# An antibody Fv against a small secreted protein

The starting design was an antibody Fv, a pair of heavy-chain and light-chain variable domains, set against a helical face and neighbouring strands of a secreted protein.

Target sequence: MKNWLLAVGLLAIGGQALAAAKPCEELKSEIDAKLKAKGVSGYSLEVVDKGAAGSAKVVGTCDGGRKEIVYSRK

Starting design: VH: QVQLVESGGVVVQPGGSLRLSCAASGFTFSSYWMHWVRQAPGKGLEWVSLIAGSGGITHYSDSVKGRFTISRDNSKNSLYLQMNSLRTEDTALYYCAKEDFDDDNLFTPSAWGQGTLVTVSS VL: QSVLTQPPSASGTPGQRVTISCSGSSANIGAFGVNWYQHLPGTAPKLLIYSNDDRPSGVPDRFSGSKSGTSASLAISGLQSEDEADYYCAAQDSSFAEVFGGGTKLTVL

The two are predicted to dock like this:
Amino acid sequence: MKNWLLAVGLLAIGGQALAAAKPCEELKSEIDAKLKAKGVSGYSLEVVDKGAAGSAKVVGTCDGGRKEIVYSRK
Amino acid sequence: QVQLVESGGVVVQPGGSLRLSCAASGFTFSSYWMHWVRQAPGKGLEWVSLIAGSGGITHYSDSVKGRFTISRDNSKNSLYLQMNSLRTEDTALYYCAKEDFDDDNLFTPSAWGQGTLVTVSS
Amino acid sequence: QSVLTQPPSASGTPGQRVTISCSGSSANIGAFGVNWYQHLPGTAPKLLIYSNDDRPSGVPDRFSGSKSGTSASLAISGLQSEDEADYYCAAQDSSFAEVFGGGTKLTVL
């Protein structure tokens, strides 16, 4: 009983494998910092599936190449 | 119309200091990030340093960090590289380069000068 | 050593297609755009490709770029004698830096 409860506690802590931060959100933040440092404003950055950029400019690749970060002006 | 002209490359001894200049024309200098890139004899291109348009952000390669200082004077349309504690491996042709940014080309050094030769030799 | 890896040389005959590879990591090519430069010694380097596969105005469409995973490739179709030059790949990383390959000397036979 006690060992089984400790195993359940470890599995609950192991839930940090579901931490919310994606590698794409880190890359998006880095690109955003670069654009702000250049004085660029009135833009958006969006994470999309690879090949889903449409006419938007691809400025980053993340999630092992499965996703892209796209830049557009507003 | 964009022109970048490097100067100040000479022969210096190991441990010495040298300041390179890059004169810019044909664009609004203060709006653009600038780079130094070098090429050692018989070797490839090596990025050295960059500076933001305002001068507020600088970065250096590990090979020069602590020895080189990039700066700019926007009133003179001039970029500088102060090189201290020079080593024989700093011998290279040094280029300055202008980074583009528009909606199509955001982060690319696209216009380069002809370079200035630094020789570090005893 | 250069941060990005390129073959030191490549060759082809006029009219052939030649590719030049560039290998990096998740910190550079795997995340950021790839540029390609043509360099004739004694001249300024010339931008051929930016953002993986885009060509500046004035660059012939026989130059093309691609990227997959942490690797990039420059292709030159319809090879011409004036294409004999050094070719460098470059990519940015999270530090605003640009990192270069060691260069590939292309010989047209």

Residues are numbered sequentially along each chain, without an antibody numbering scheme. All structures and effects on binding were computed, so they are plausible estimates rather than measurements.

Heavy-chain Trp33 and Phe107 and light-chain Phe96 gathered around the target helix bearing Lys34, Leu35, Ala37 and Lys38. Light-chain Ala31 and Phe32 covered target Leu27. Acidic side chains met the target's positive charges: heavy-chain Glu99 paired with Lys38, heavy-chain Asp103 with Arg73, and both heavy-chain Asp104 and light-chain Asp54 with Lys57. This design was the first lead.

## Mutant 1

Light-chain Gly30Thr changed a CDR-L1 residue that grazed target Thr61, and light-chain Phe96Trp enlarged the CDR-L3 ring lying against target Lys34 and Ala37. Predicted affinity fell sharply. No reliable pose emerged, and either added bulk could have been responsible.

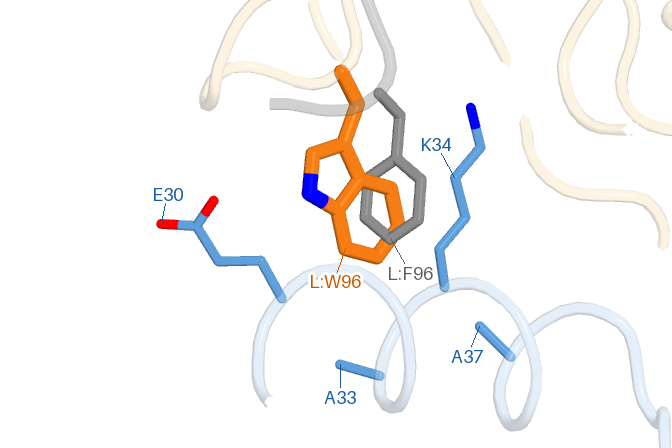
Light-chain Phe96Trp beside target Glu30, Ala33, Lys34 and Ala37, with the old side chain gray, the new one orange and target residues blue. In every panel, a dashed line is a polar contact in that particular model; the discussion ignores those that don't recur across predictions.

## Mutant 2

Light-chain Phe96Leu replaced the same ring, on target Lys34 and Ala37, with a branched aliphatic group. The mutant ranked lower, and its placement was uncertain. A flat ring probably covered the alanine and the lysine's hydrocarbon stem better than leucine could.

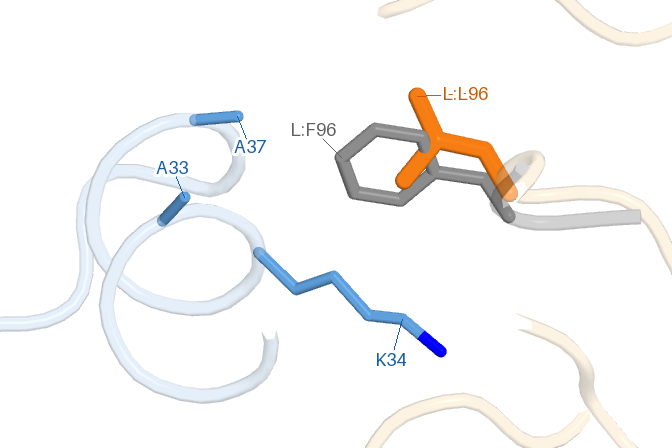
Light-chain Phe96Leu with target Ala33, Lys34 and Ala37.

## Mutant 3

Heavy-chain Trp33Glu removed the CDR-H1 indole from target Ala37 and Lys38, while heavy-chain Glu99Tyr removed the CDR-H3 salt bridge to Lys38. Predicted affinity was lower, with no dependable pose. Exchanging the positions of acid and aromatic apparently did not preserve their hold on the lysine.

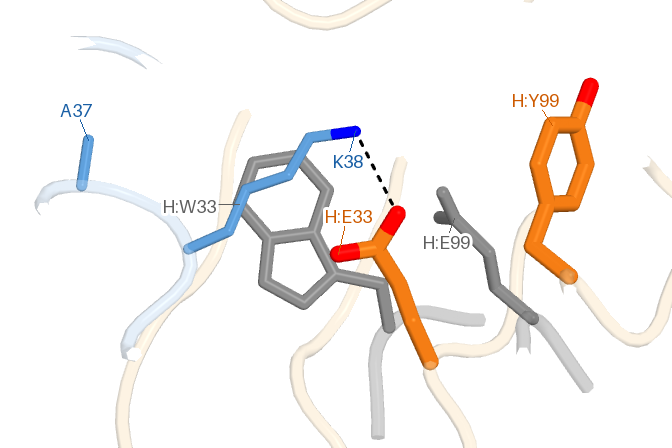
Heavy-chain Trp33Glu and Glu99Tyr with target Ala37 and Lys38.

## Mutant 4

Heavy-chain Asp104Tyr and Leu106Ile both lay in CDR-H3. The aspartate had made a salt bridge and a backbone hydrogen bond with target Lys57, and the leucine had rested on target Tyr71. The pair was predicted to bind more weakly and could not be placed with confidence. Lost charge or altered packing might explain this.

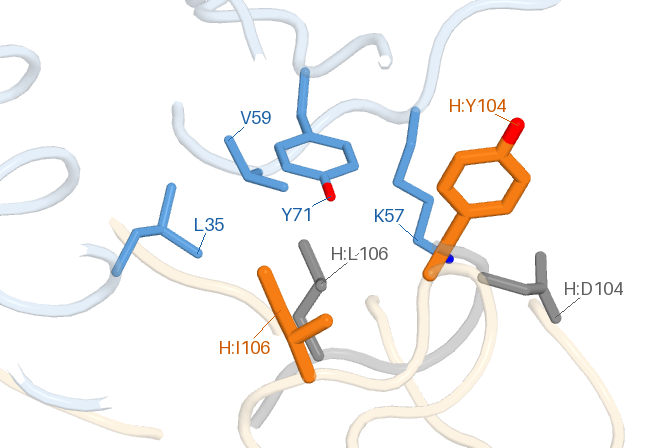
Heavy-chain Leu106Ile and Asp104Tyr with target Leu35, Lys57, Val59 and Tyr71.

## Mutant 5

Heavy-chain Leu106Tyr enlarged the residue against target Tyr71. Light-chain Ala31Asp charged a CDR-L1 position that touched target Leu27 and hydrogen-bonded, backbone to backbone, with target Thr61. The mutant ranked far lower, without a trustworthy pose. A carboxylate beside leucine could be costly, as could crowding by the tyrosine.

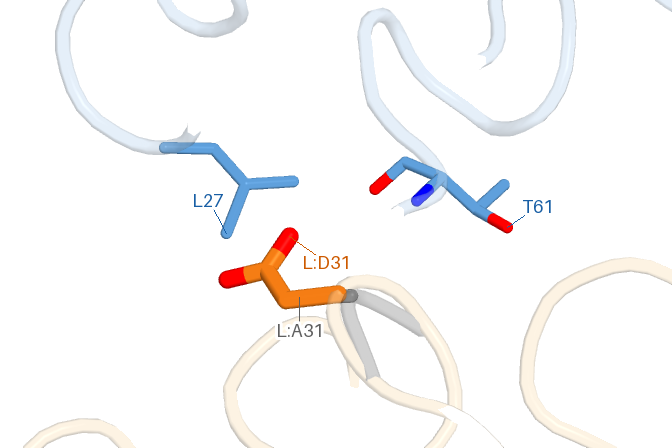
Light-chain Ala31Asp, laid onto the earlier design's pose, with target Leu27 and Thr61.

## Mutant 6

Heavy-chain Phe101His altered a CDR-H3 ring touching target Val40, and light-chain Ser26Asn lengthened a CDR-L1 residue with no lasting target contact. Predicted affinity rose, and this became the current lead. Asn26 lay along target Ala19, Ala20 and Ala21 and hydrogen-bonded to the Ala19 backbone, while His101 made no persistent contact. An amide suits the exposed backbone of a loop, although its contribution was not isolated.

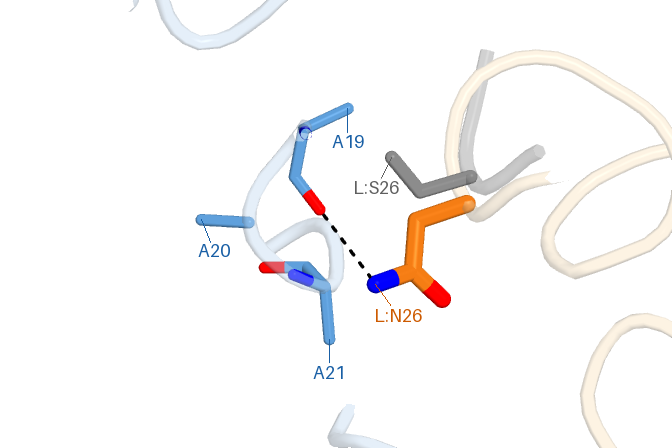
Light-chain Ser26Asn, with the old binder laid onto the new pose, beside target Ala19, Ala20 and Ala21.

## Mutant 7

Light-chain Tyr50Thr shortened a framework residue that brushed target Lys57. Light-chain Ser95His changed a CDR-L3 residue that had a backbone hydrogen bond with target Lys34. Predicted affinity fell. Thr50 still brushed Lys57, but His95 had no regular contact, so the lost bond may have mattered.

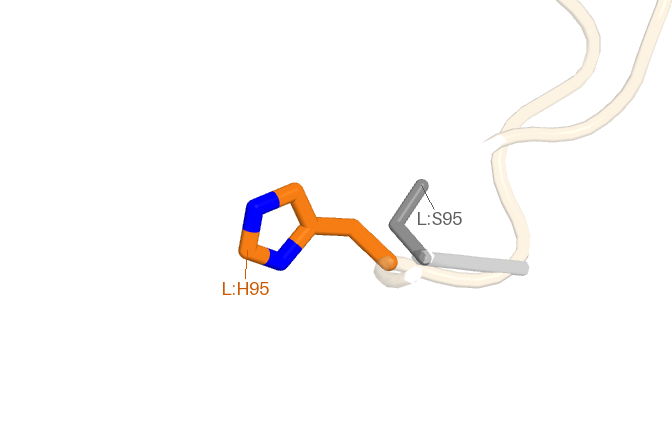
Light-chain Ser95His, with no target residue near enough to draw.

## Mutant 8

Light-chain Ala27Ser changed a CDR-L1 residue in marginal contact with target Ala19, and light-chain Ser95Tyr again replaced the serine bonded to target Lys34. The mutant was predicted to bind much more weakly, and its pose was unresolved. Position 95 may have had little tolerance for rings, though both substitutions there came with a second mutation.

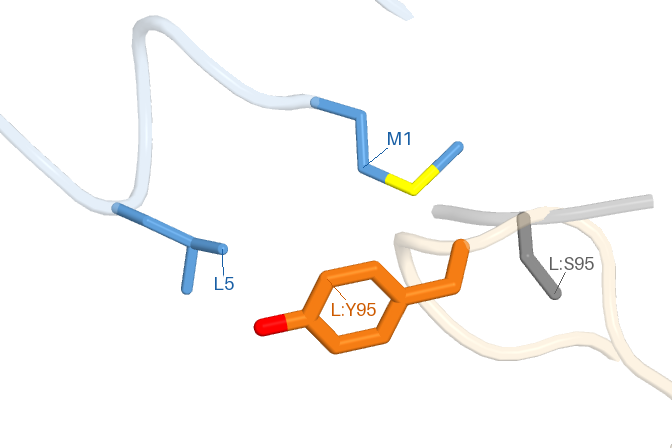
Light-chain Ser95Tyr with target Met1 and Leu5.

## Mutant 9

Light-chain Gly33Leu added a side chain at a CDR-L1 position that had made no consistent target contact. Predicted affinity rose markedly, making this the current lead. Leu33 settled against target Val59, and neighbouring light-chain Phe32 gained contact with target Lys22. The leucine probably buried a nonpolar patch of strand that glycine could not reach.

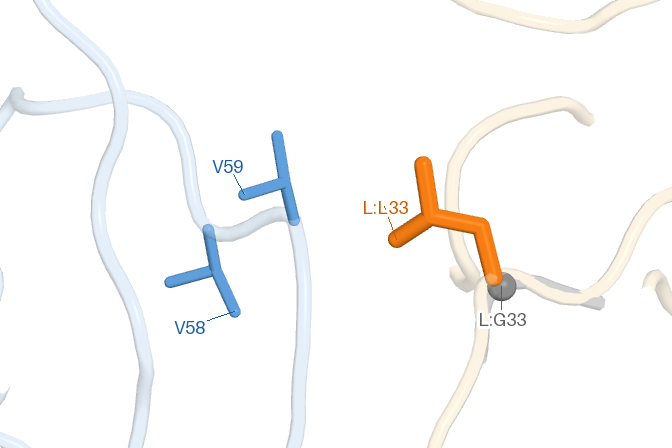
Light-chain Gly33Leu with target Val58 and Val59.

## Mutant 10

Heavy-chain Ile57Leu reshaped a CDR-H2 residue that skimmed target Ala37, while light-chain Phe32Gly removed the ring from target Lys22 and Leu27. The mutant ranked far lower. The Fv adopted a different pose, with Leu57 against target Ser55 and Gly32 out of sustained contact. Losing the ring's nonpolar surface was the likelier cause.

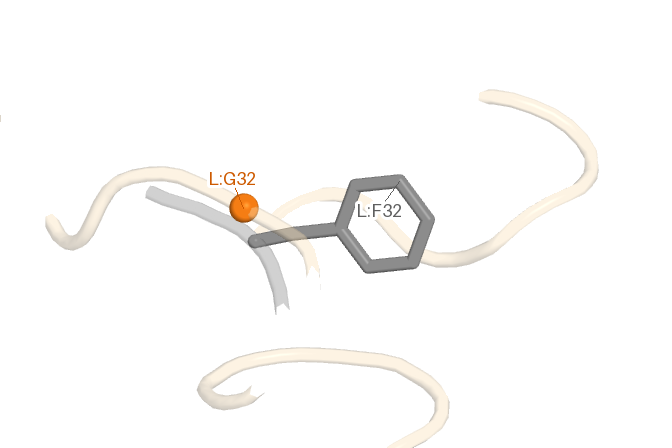
Light-chain Phe32Gly, with the old binder laid onto the new pose and no target residue near enough to draw.

## Mutant 11

Light-chain Gly30Asn put an amide on the glycine that grazed target Thr61. Predicted affinity was lower. Asn30 only brushed target Ala21 and Thr61, and light-chain Lys67 lost a hydrogen bond to Thr61. With threonine also present in a lower-ranked mutant, the loop may have needed glycine's small size or backbone freedom.

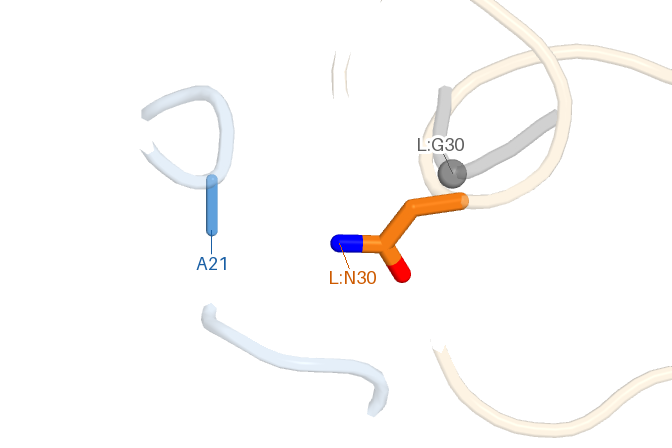
Light-chain Gly30Asn with target Ala21.

## Mutant 12

Heavy-chain Pro109Leu changed a CDR-H3 residue without stable target contact, and light-chain Asp54Glu lengthened the CDR-L2 acid paired with target Lys57. The mutant was predicted to bind more tightly and became the current lead.

Glu54 kept the salt bridge, and Leu109 still made no steady contact. Heavy-chain Glu99 and His101 gained packing against target Lys38 and Val40, respectively, and light-chain Ser94 gained a hydrogen bond to target Lys22. Meanwhile, heavy-chain Asp104 lost its salt bridge and light-chain Lys67 its bond to target Thr61. Either a longer acid or a looser CDR-H3 might have resettled the interface.

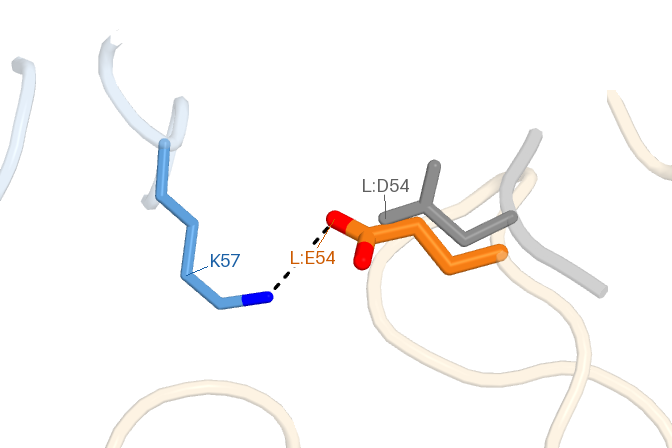
Light-chain Asp54Glu with target Lys57.

## Mutant 13

Light-chain Phe96Tyr added a hydroxyl to the ring on target Lys34 and Ala37. Predicted affinity was essentially unchanged, and the lead stood. Tyr96 kept both contacts, although heavy-chain Asp103 lost its packing against target Tyr71. Taken with the leucine and tryptophan mutants, this suggested a preference for a six-membered aromatic ring.

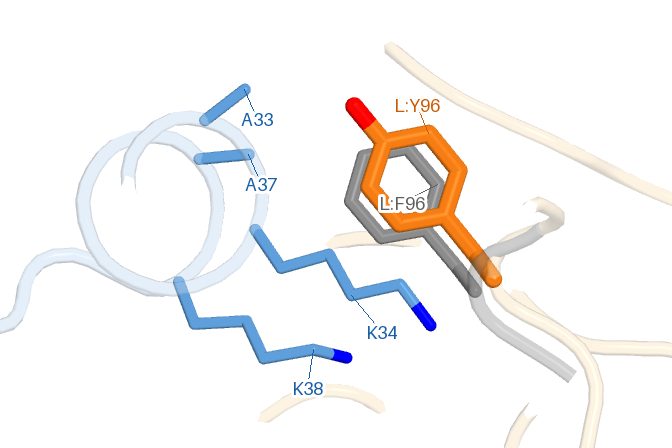
Light-chain Phe96Tyr with target Ala33, Lys34, Ala37 and Lys38.

## Mutant 14

Heavy-chain Gly56Ser changed a noncontacting CDR-H2 residue. Heavy-chain Asp103Trp replaced the CDR-H3 acid that lay against target Tyr71 and Arg73, hydrogen-bonded to the first and charge-paired with the second. The mutant ranked about level and was not retained.

Ser56 made no lasting contact. Trp103 spread across target Gly42, Tyr43, Tyr71, Ser72 and Arg73, with a backbone hydrogen bond to Tyr71, and heavy-chain Asp104 regained its salt bridge to target Lys57. These gains may have offset the lost pairing with arginine.

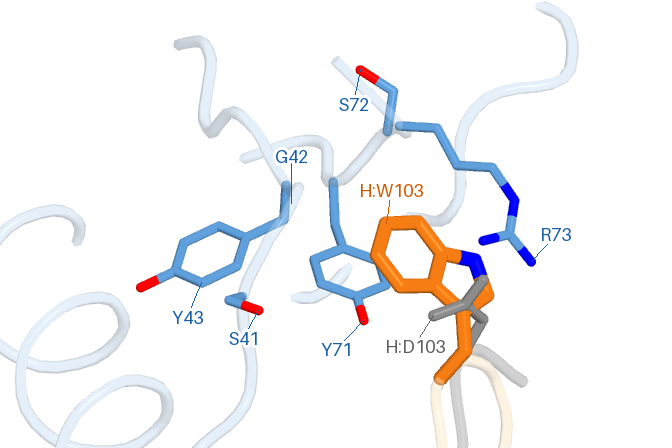
Heavy-chain Asp103Trp with target Ser41, Gly42, Tyr43, Tyr71, Ser72 and Arg73.

## Mutant 15

Heavy-chain Ala52Ser and Gly53Ala slightly enlarged two CDR-H2 residues, neither in regular contact with the target. Predicted affinity hardly moved, and neither new side chain engaged the target.

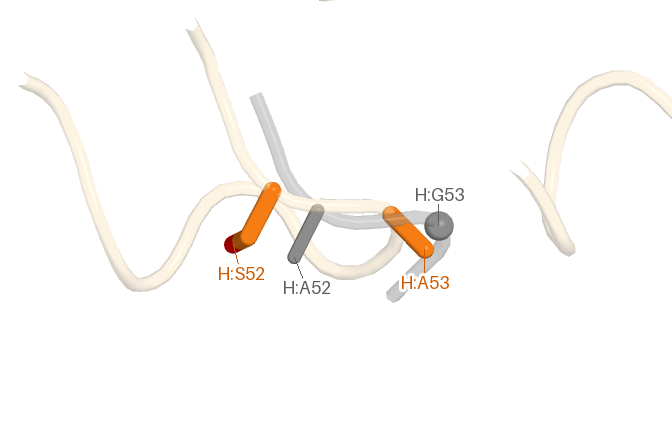
Heavy-chain Ala52Ser and Gly53Ala, with no target residue near enough to draw.

## Mutant 16

Heavy-chain Ala52Ser was then made alone at its noncontacting position. It ranked alongside the current lead, presumably because the hydroxyl found no partner on the target.

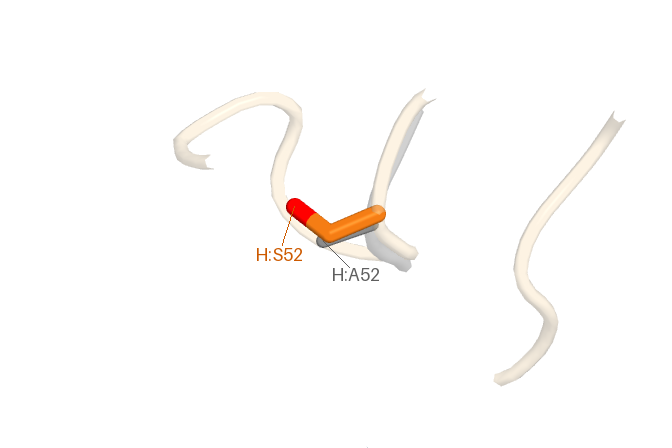
Heavy-chain Ala52Ser, with no target residue near enough to draw.

## Mutant 17

Heavy-chain Gly53Ala alone added a methyl at the adjacent noncontacting position. Predicted affinity stayed much the same, and the alanine remained clear of the target. The paired mutant had therefore concealed no opposing effects, and neither mutation was kept.

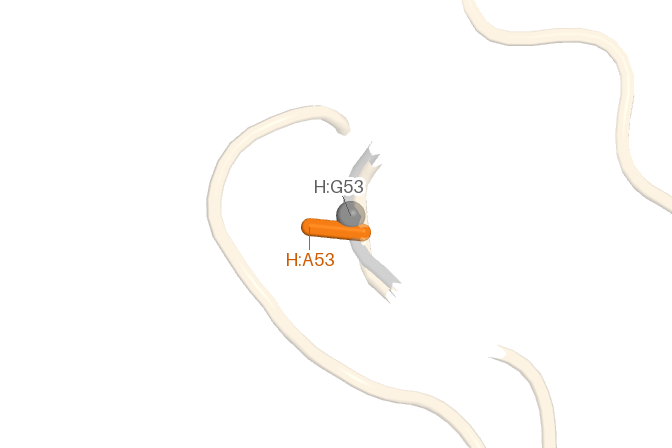
Heavy-chain Gly53Ala, with no target residue near enough to draw.

## Mutant 18

Heavy-chain Phe107Val shrank the CDR-H3 residue covering target Lys34, Leu35 and Lys38. Light-chain Ala31Arg replaced the alanine that touched target Lys22 and Leu27 and shared a backbone hydrogen bond with target Thr61. Predicted affinity fell steeply.

Val107 only just reached Lys34. Arg31 kept the Leu27 and Thr61 contacts but brought a positive charge close to Lys22. The heavy chain also shifted: Asp103 and Asp104 gained packing, but Glu99 and His101 lost theirs, and Asp104 lost its backbone bond to target Lys57. Lost helix coverage and charge repulsion were both plausible causes.

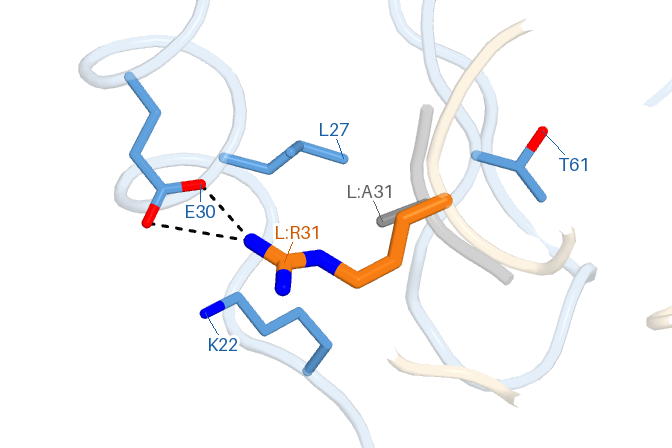
Light-chain Ala31Arg with target Lys22, Leu27, Glu30 and Thr61.

## The final design and what the target favored

Mutant 12 was the best design overall, with a confidently modelled interface and much higher predicted affinity than the start. It carried heavy-chain Phe101His and Pro109Leu and light-chain Ser26Asn, Gly33Leu and Asp54Glu.

Final design: VH: QVQLVESGGVVVQPGGSLRLSCAASGFTFSSYWMHWVRQAPGKGLEWVSLIAGSGGITHYSDSVKGRFTISRDNSKNSLYLQMNSLRTEDTALYYCAKEDHDDDNLFTLSAWGQGTLVTVSS VL: QSVLTQPPSASGTPGQRVTISCSGSNANIGAFLVNWYQHLPGTAPKLLIYSNDERPSGVPDRFSGSKSGTSASLAISGLQSEDEADYYCAAQDSSFAEVFGGGTKLTVL

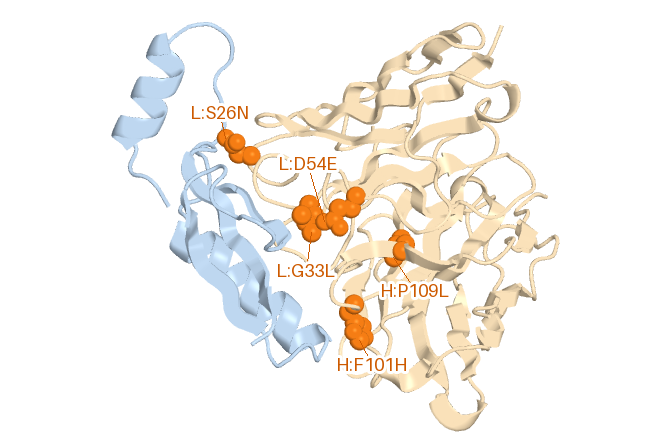
The whole final complex, with the target pale blue, the binder pale orange and side chains that differ from the start as orange spheres.

The predictions favored aromatic cover for the target's helices: heavy-chain Trp33 and Phe107 and light-chain Phe or Tyr96 around target Lys34 to Lys38, with light-chain Phe32 over target Leu27 and Lys22. The clearest single gain came from placing light-chain Leu33 against target Val59.

Acids at heavy-chain 99 and light-chain 54 suited target Lys38 and Lys57, while heavy-chain 103 accepted either aspartate or tryptophan beside target Tyr71 and Arg73. The best design also kept heavy-chain Asp104 and Leu106 at the strands and light-chain Asn26 along the target's alanine loop. Small changes at heavy-chain 52 and 53 offered nothing.

The predictions argued against leucine at light-chain 96 and against replacing light-chain Gly30. On the weaker evidence of paired mutations, they also disfavored charge at light-chain 31, rings at light-chain 95, and stripping the aromatic side chains from the helical face.